The target was nicotinic acid phosphoribosyltransferase from Erysipelotrichaceae, possibly just one domain of it: MIIISCPIKQDFVIETVEAIDTFQYKYEGKNGINLSFSVNTEDIEDAIKVAKAAIKSTEVGAVLYFQVKAA

The starting binder was an antibody Fv: VH: EVQLVQSGAEVKKPGASVKVSCKASGYNILFHTEHWVRQAPGQGLEWIGGIIPLLEKPKYRQKFQGRVTMTADTSTSTVYMELSSLRSEDTAVYYCARLYLFSHRGGSVYDFDVWGQGTLVTVSS VL: DVQVTQSPSSLSASVGDRVTITCRSSQSLVDSKGNNLLSWYLHKPGKAPQLLIYEASNRYSGVPDRFSGSGSGTDFTLTISSLQPEDFATYYCMQLYSTPLTFGQGTKVEIK

In silico complex, binder last:
């Protein structure tokens, strides 16, 4: 499980993260600004790094304030 | 249009090294893993290994461990495979391919949907 | 390592023929969710391999419906219902159950 804290553009973030093929991310729900995702790897630090870079690689994500952490 | 374009053919002597490039376009390589497969003359296809480009985290087939290095430059959307200590049996066409996650009812599975055009590497004395 | 073995290694056929190629795995290719992790590729000299079938029976986008895949567990079949001139090539199965990823030896389909 990873958590992405993002106050705006949450639907965009969900679509971007679920489009990643490096690992299989699945949106599981939110609590406030905290979006929860399951992932098919036990290497959670790699999953965090890939998700963060994928979001930052987009035009919208490059200007977003967000954090990615382990649940 | 999703494409993988590889560097041109190489002729090398035994003991040398070769570095083959594979440039991706039409997709973001940060979203995928990239793999290498070769075919020697008169032989079948042989998987060499793969890499997670962002992490530069490779996984190699055991027989290539110690001779192969896979790297990535995400700013140019390019992955590389370098094979060292070349011998005549390394003469082959080398392909890069992206691993794609196909989604369907009942789950998701990986397969190679897009391949580079191939790079002939000839090792001769 | 998981090995996959194709049969036949070559065959001669005419345009319009039905062609059947088999692939046998040294172990079951079924994952914990019931997916059969076997694919089929077409390969012509000087060209890149082309994905035909993924997960044993699903045609890849743009693949003509004369190509079909079947089977489960350890035994898999690729069928070409009516061979066309562009289908003369070498066909490979590949297992994706575990690394190292492994291909069958190939089946060369030649014009009669």
């Amino acid at each position: 499980m990873i958590i992405i804290s993002c106050p705006i553009k949450q639907d965009f973030v969900i679509e971007t993260v679920e489009a990643i093929d490096t690992f299989q991310y699945k949106y599981e729900g939110k609590n406030g600004i905290n979006l929860s995702f399951s992932v098919n790897t036990e290497d959670i630090e790699d999953a965090i790094k890939v998700a963060k870079a994928a979001i930052k690689s987009t035009e919208v994500g490059a200007v977003l304030y967000f954090q990615v952490k382990a649940a | 249009e999703v494409q993988l374009v590889q560097s041109g053919a190489e002729v090398k002597k035994p003991g040398a090294s070769v570095k083959v490039s594979c440039k991706a376009s039409g997709y973001n390589i940060l979203f995928h893993t990239e793999h290498w497969v070769r075919q020697a003359p008169g032989q079948g296809l042989e998987w060499i290994g793969g890499i997670i480009p962002l992490l530069e985290k490779p996984k190699y087939r055991q027989k290539f461990q110690g001779r192969v290095t896979m790297t990535a430059d995400t700013s140019t959307s390019t992955v590389y495979m370098e094979l060292s200590s070349l011998r005549s049996e390394d003469t082959a066409v080398y392909y890069c391919a992206r691993l794609y996650l196909f989604s369907h009812r009942g789950g998701s599975v990986y397969d190679f949907d897009v391949w580079g055009q191939g790079t002939l590497v000839t090792v001769s004395s | 390592d998981v090995q996959v073995t194709q049969s036949p290694s070559s065959l001669s056929a005419s345009v319009g023929d039905r062609v059947t190629i088999t692939c046998r795995s040294s172990q079951s290719l079924v994952d914990s969710k019931g997916n059969n992790l076997l694919s089929w590729y077409l390969h012509k000299p000087g060209k890149a391999p082309q994905l035909l079938i993924y997960e044993a029976s699903n045609r890849y986008s743009g693949v003509p419906d004369r190509f079909s895949g079947s089977g489960s567990g350890t035994d898999f079949t690729l069928t070409i219902s009516s061979l066309q001139p562009e289908d003369f090539a070498t066909y490979y199965c590949m297992q994706l159950y575990s690394t190292p990823l492994t291909f069958g030896q190939g089946t060369k389909v030649e014009i009669k």

The site combined a target loop, I20 to Q24, with a helical face running from D46 to S57, and the three VH CDRs made the contacts. Binder residues are marked VH or VL and numbered sequentially along each chain. Nothing was measured experimentally: all structures and binding effects were computed.

VH T33→S changed a CDR-H1 threonine that rested against target T22. The mutant was predicted to grip more loosely than the starting design, which remained the current lead. No reliable pose emerged, but the missing methyl group may have supplied useful packing.

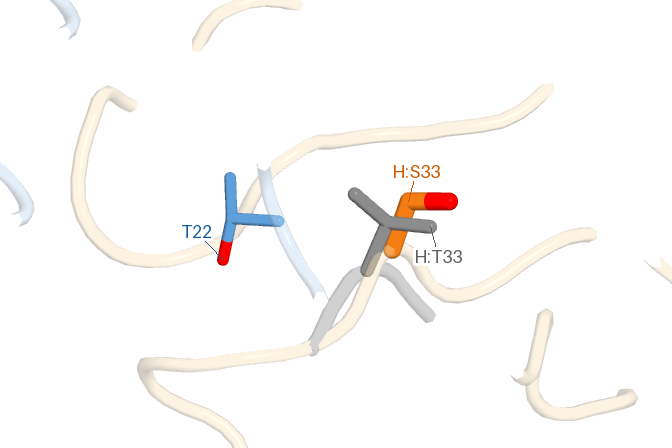
VH T33→S beside target T22, with the old side chain gray, the new one orange and target residues blue. Dashes in these pictures mark polar contacts in a single prediction; some don't hold up in repeat predictions, and the text doesn't count them.

VH Y100→K replaced a CDR-H3 tyrosine that only grazed target D21. Predicted binding surpassed that of the current lead, and the mutation was kept. The lysine formed a salt bridge with D21, suggesting that positive charge suited this acidic spot.

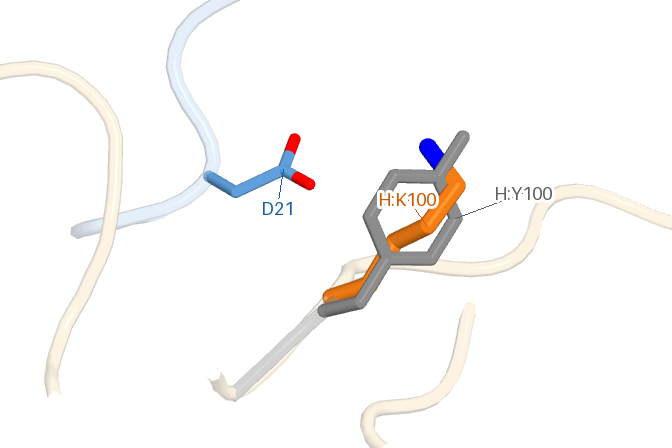
VH Y100→K with target D21.

VH L54→N altered a CDR-H2 leucine lying against target V50 and A53. Modelled binding improved greatly, making this the current lead. Asparagine still touched A53 and added a hydrogen bond to the target K49 backbone. That bond probably outweighed the losses, which included the VH L30 backbone bond to target T22 and the VH K57 salt bridge to target D43.

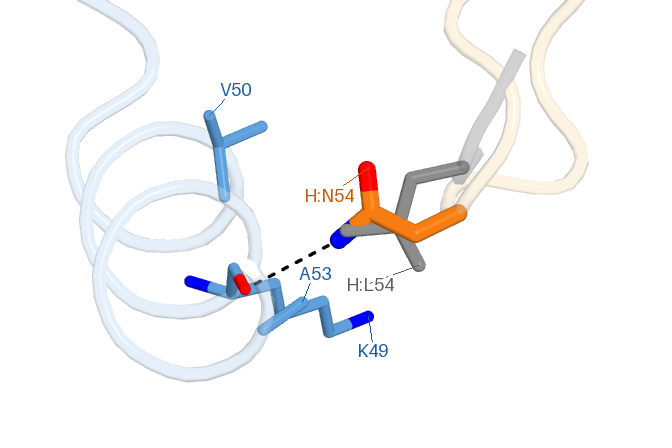
VH L54→N with target K49, V50 and A53.

VH H32→K was evaluated in CDR-H1, where histidine leaned on target D21 and hydrogen-bonded through its backbone to target T22. The result was a looser predicted binder, so histidine stayed. Lysine gained a salt bridge to D21, but VH positions 31 and 32 each lost a backbone bond to T22. The new charge pair apparently could not compensate.

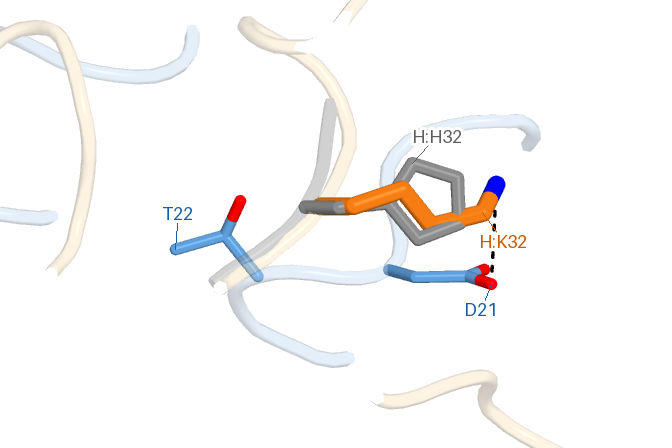
VH H32→K with target D21 and T22.

VH N54→Y exchanged the asparagine that bonded to the target K49 backbone and touched target A53. Against the current lead, the mutant was predicted to bind more weakly and was dropped. Tyrosine lay against both residues, and the bridge from VH K57 to target D43 returned, but the backbone bond disappeared. That bond seemed more valuable here than the packing offered by either tyrosine or leucine.

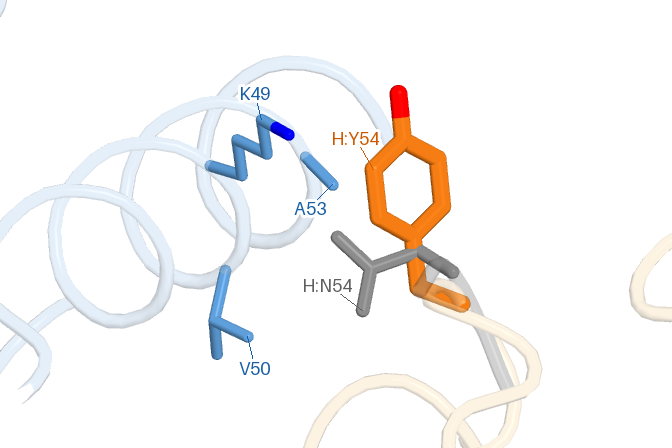
VH N54→Y with target K49, V50 and A53.

VH L101→N changed a CDR-H3 leucine that contacted target D21 and Q24, its backbone hydrogen-bonding to D21. The computed grip loosened, and leucine was retained. Asparagine kept only the packing against D21. Nearby, VH H32 gained a bond to D21, and VH S108 switched from Q24 to target N40. Leucine's nonpolar bulk probably helped seat CDR-H3 on the target loop.

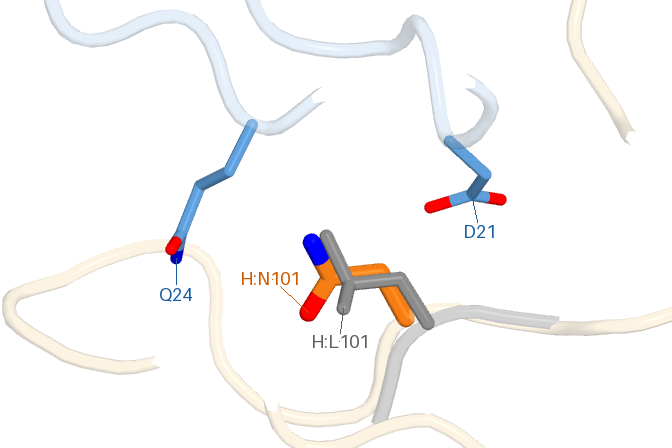
VH L101→N with target D21 and Q24.

VH L55→R replaced a CDR-H2 leucine nestled against target D46, K49 and V50. Predicted binding trailed far behind the current lead, which stood. The mutant could not be placed with confidence. Although arginine might have paired with D46, a long cation plausibly fitted poorly beside positive K49 and nonpolar V50.

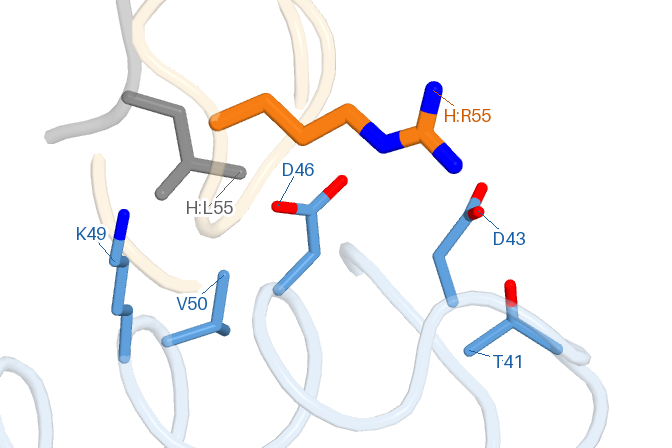
VH L55→R laid onto the earlier design's pose, with target T41, D43, D46, K49 and V50.

VL V30→L enlarged a CDR-L1 residue that had no persistent contact with the target. Predicted binding was essentially untouched, and the mutation was not carried forward. Leucine made no lasting contact either, which probably explained the indifference.

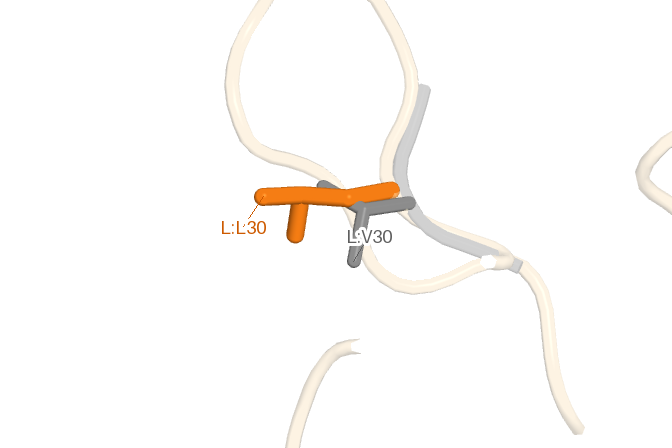
VL V30→L, with no target residue close enough to draw.

VH Y110→F removed the hydroxyl from a CDR-H3 tyrosine that hydrogen-bonded to the backbone of target D21 and T22. This gave a far looser binder in the predictions, and it was discarded. The ring settled against target D21 and F23, and VH K57 regained target D43, but neither appeared to replace the hydroxyl's hold on the loop backbone.

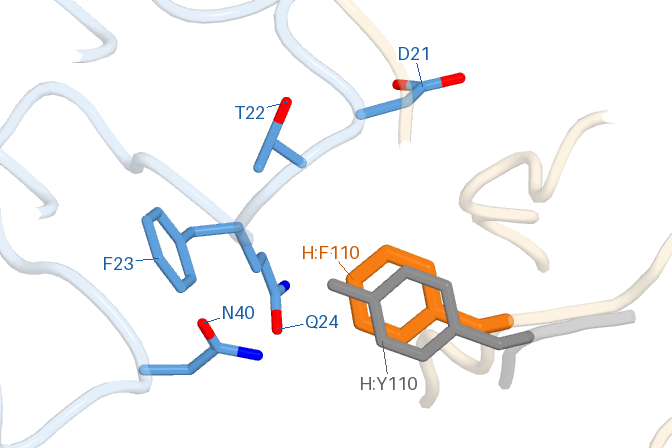
VH Y110→F with target D21, T22, F23, Q24 and N40.

VH D111→A neutralized a CDR-H3 aspartate with no stable target contact. Compared with the current lead, the mutant was predicted to bind more tightly and took its place. Alanine did not engage the target either, but new hydrogen bonds joined the VH G107 backbone to target Q24 and VH S108 to target N40. The effect was presumably indirect, through a shift in the loop or less negative charge facing an acidic site.

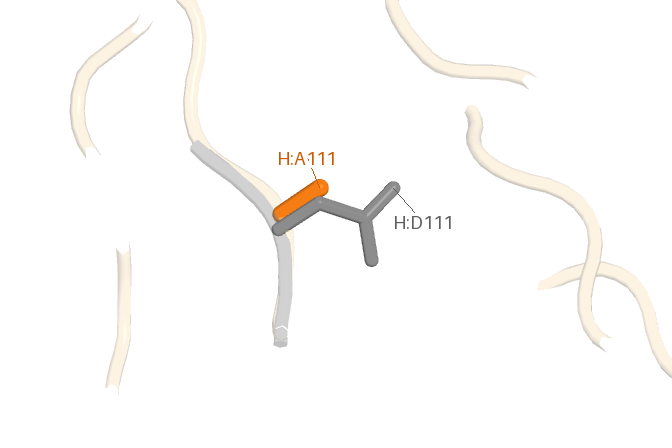
VH D111→A, with no target residue near enough to show.

VH F31→N replaced a CDR-H1 ring tucked among target T16, A19, I20 and A54, at a position whose backbone bonded to target D21 and T22. The predicted grip became far looser, so phenylalanine stayed. There was no trustworthy pose to inspect, but a small polar amide was unlikely to fill this largely nonpolar pocket.

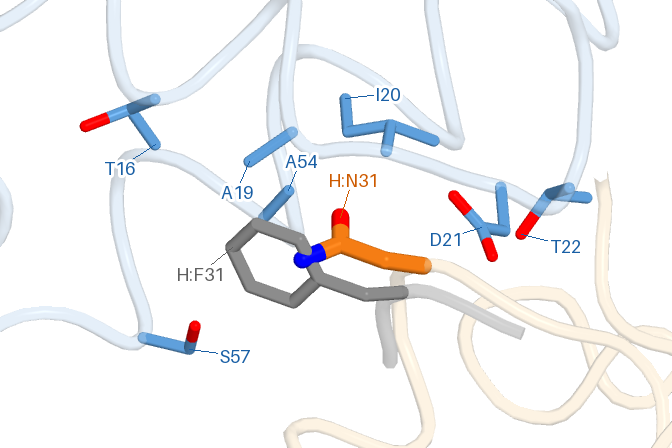
VH F31→N laid onto the earlier design's pose, with target T16, A19, I20, D21, T22, A54 and S57.

VH S108→A took the hydroxyl from a CDR-H3 serine that hydrogen-bonded to target Q24 and N40. Computed binding surpassed that of the current lead, and the mutation was adopted. Alanine rested against Q24, while the VH G106 backbone gained a bond to target K26. Exposed hydrogen bonds compete with water, so the serine's may have been worth less than this new arrangement.

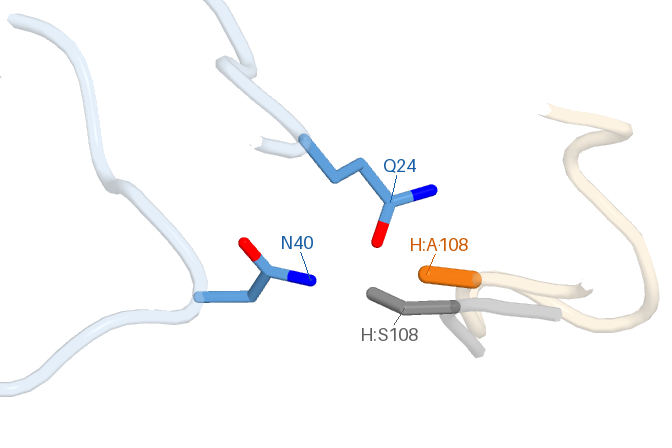
VH S108→A with target Q24 and N40.

VH K100→R swapped a lysine that, in the current lead, now only brushed target D21. Expected binding was about unchanged, and lysine remained. Arginine made similarly marginal contact, suggesting that nearby positive charge mattered more than a fixed salt bridge.

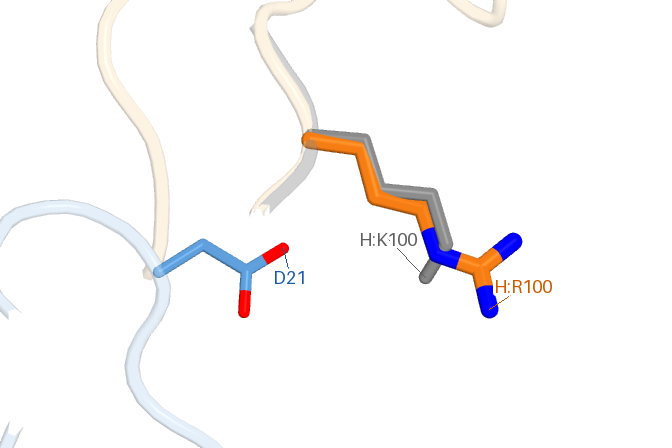
VH K100→R with target D21.

VH I52→D was assessed in CDR-H2, where isoleucine sat against target T22 and F23. The resulting binder was predicted to be far looser than the current lead and was set aside. Its pose was uncertain, but the likely costs were lost hydrophobic packing and a carboxylate stripped of water beside F23.

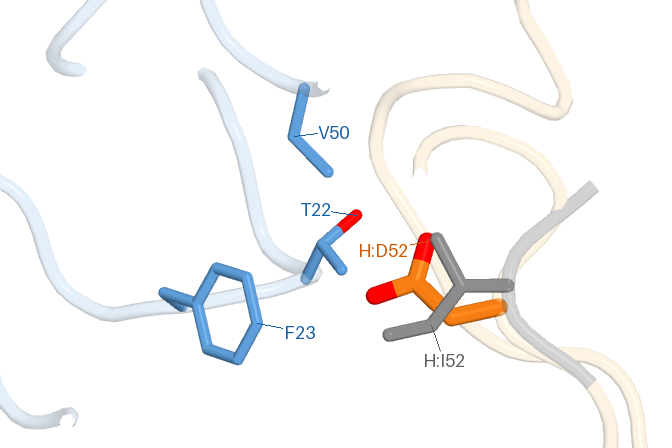
VH I52→D laid onto the earlier design's pose, with target T22, F23 and V50.

VH F31→Y added a hydroxyl to the ring held among target T16, A19, I20 and A54. Versus the current lead, predicted binding was weaker, so it was not kept. Tyrosine preserved the backbone bonds to the target loop and added a hydrogen bond to the A54 backbone, but lost contact with T16. The pocket seemed to tolerate it better than asparagine while still preferring a wholly nonpolar ring.

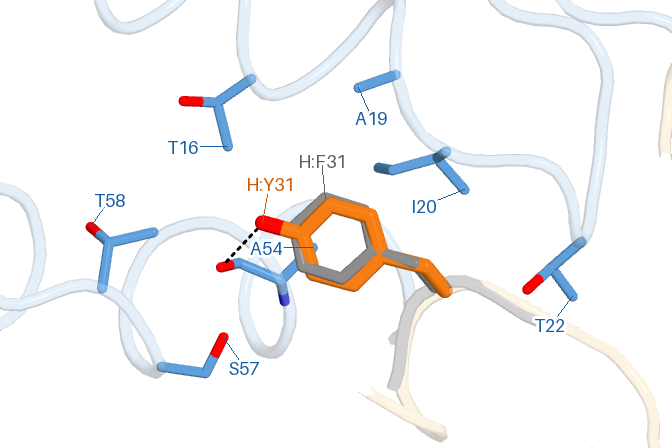
VH F31→Y with target T16, A19, I20, T22, A54, S57 and T58.

VH L30→Y changed a CDR-H1 leucine that skimmed target T22, V50, A53 and S57. The mutant was predicted to grip far more loosely and was rejected. Tyrosine pressed against A53 and S57, and the bridge from VH K57 to target D43 reappeared. These contacts did not explain the drop, though the larger ring may have crowded the helix.

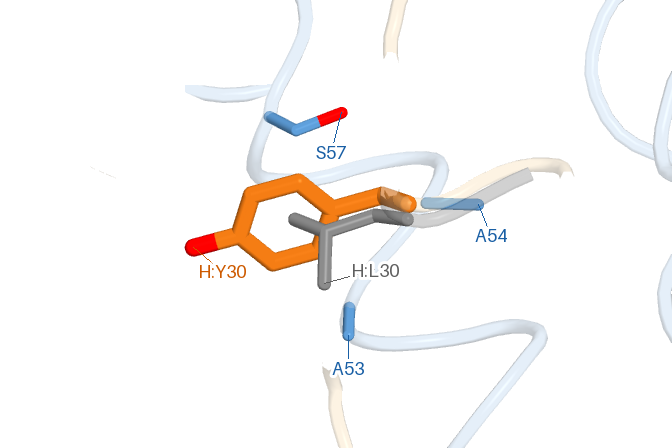
VH L30→Y with target A53, A54 and S57.

The best design of the series carried VH L54→N, Y100→K, S108→A and D111→A, with a confidently modelled interface and far better predicted binding than the start: VH: EVQLVQSGAEVKKPGASVKVSCKASGYNILFHTEHWVRQAPGQGLEWIGGIIPNLEKPKYRQKFQGRVTMTADTSTSTVYMELSSLRSEDTAVYYCARLKLFSHRGGAVYAFDVWGQGTLVTVSS VL: DVQVTQSPSSLSASVGDRVTITCRSSQSLVDSKGNNLLSWYLHKPGKAPQLLIYEASNRYSGVPDRFSGSGSGTDFTLTISSLQPEDFATYYCMQLYSTPLTFGQGTKVEIK

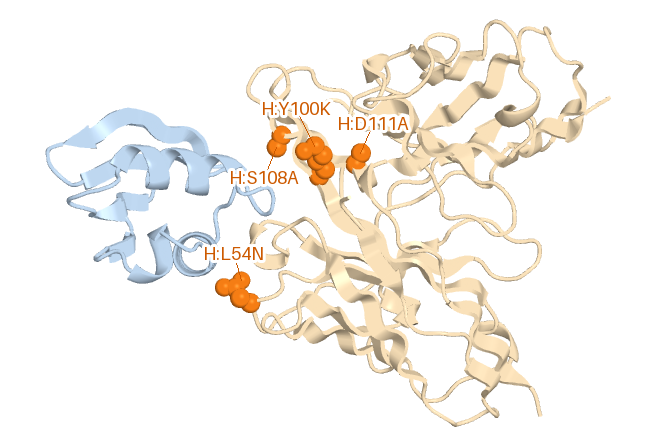
The whole final complex, with the target pale blue, the binder pale orange and side chains differing from the start as orange spheres.

Overall, the predictions favored a binder that combined hydrogen bonds to the target's backbone with snug nonpolar packing. The bonds called for tyrosine at VH 110, reaching target D21 and T22, and asparagine at VH 54, reaching target K49. The packing called for phenylalanine at VH 31 and branched hydrophobic side chains at VH 52, 55 and 101, supported by VH H32 and T33 against the target loop. In CDR-H3, they also favored a positive residue at VH 100 and alanine at VH 108 and 111.

The predictions argued against putting polar or charged groups at those packing positions, lysine at VH 32, or tyrosine at VH 30 or 54. An added salt bridge was no guarantee of improvement, since several mutants gained one and were still predicted to bind more weakly.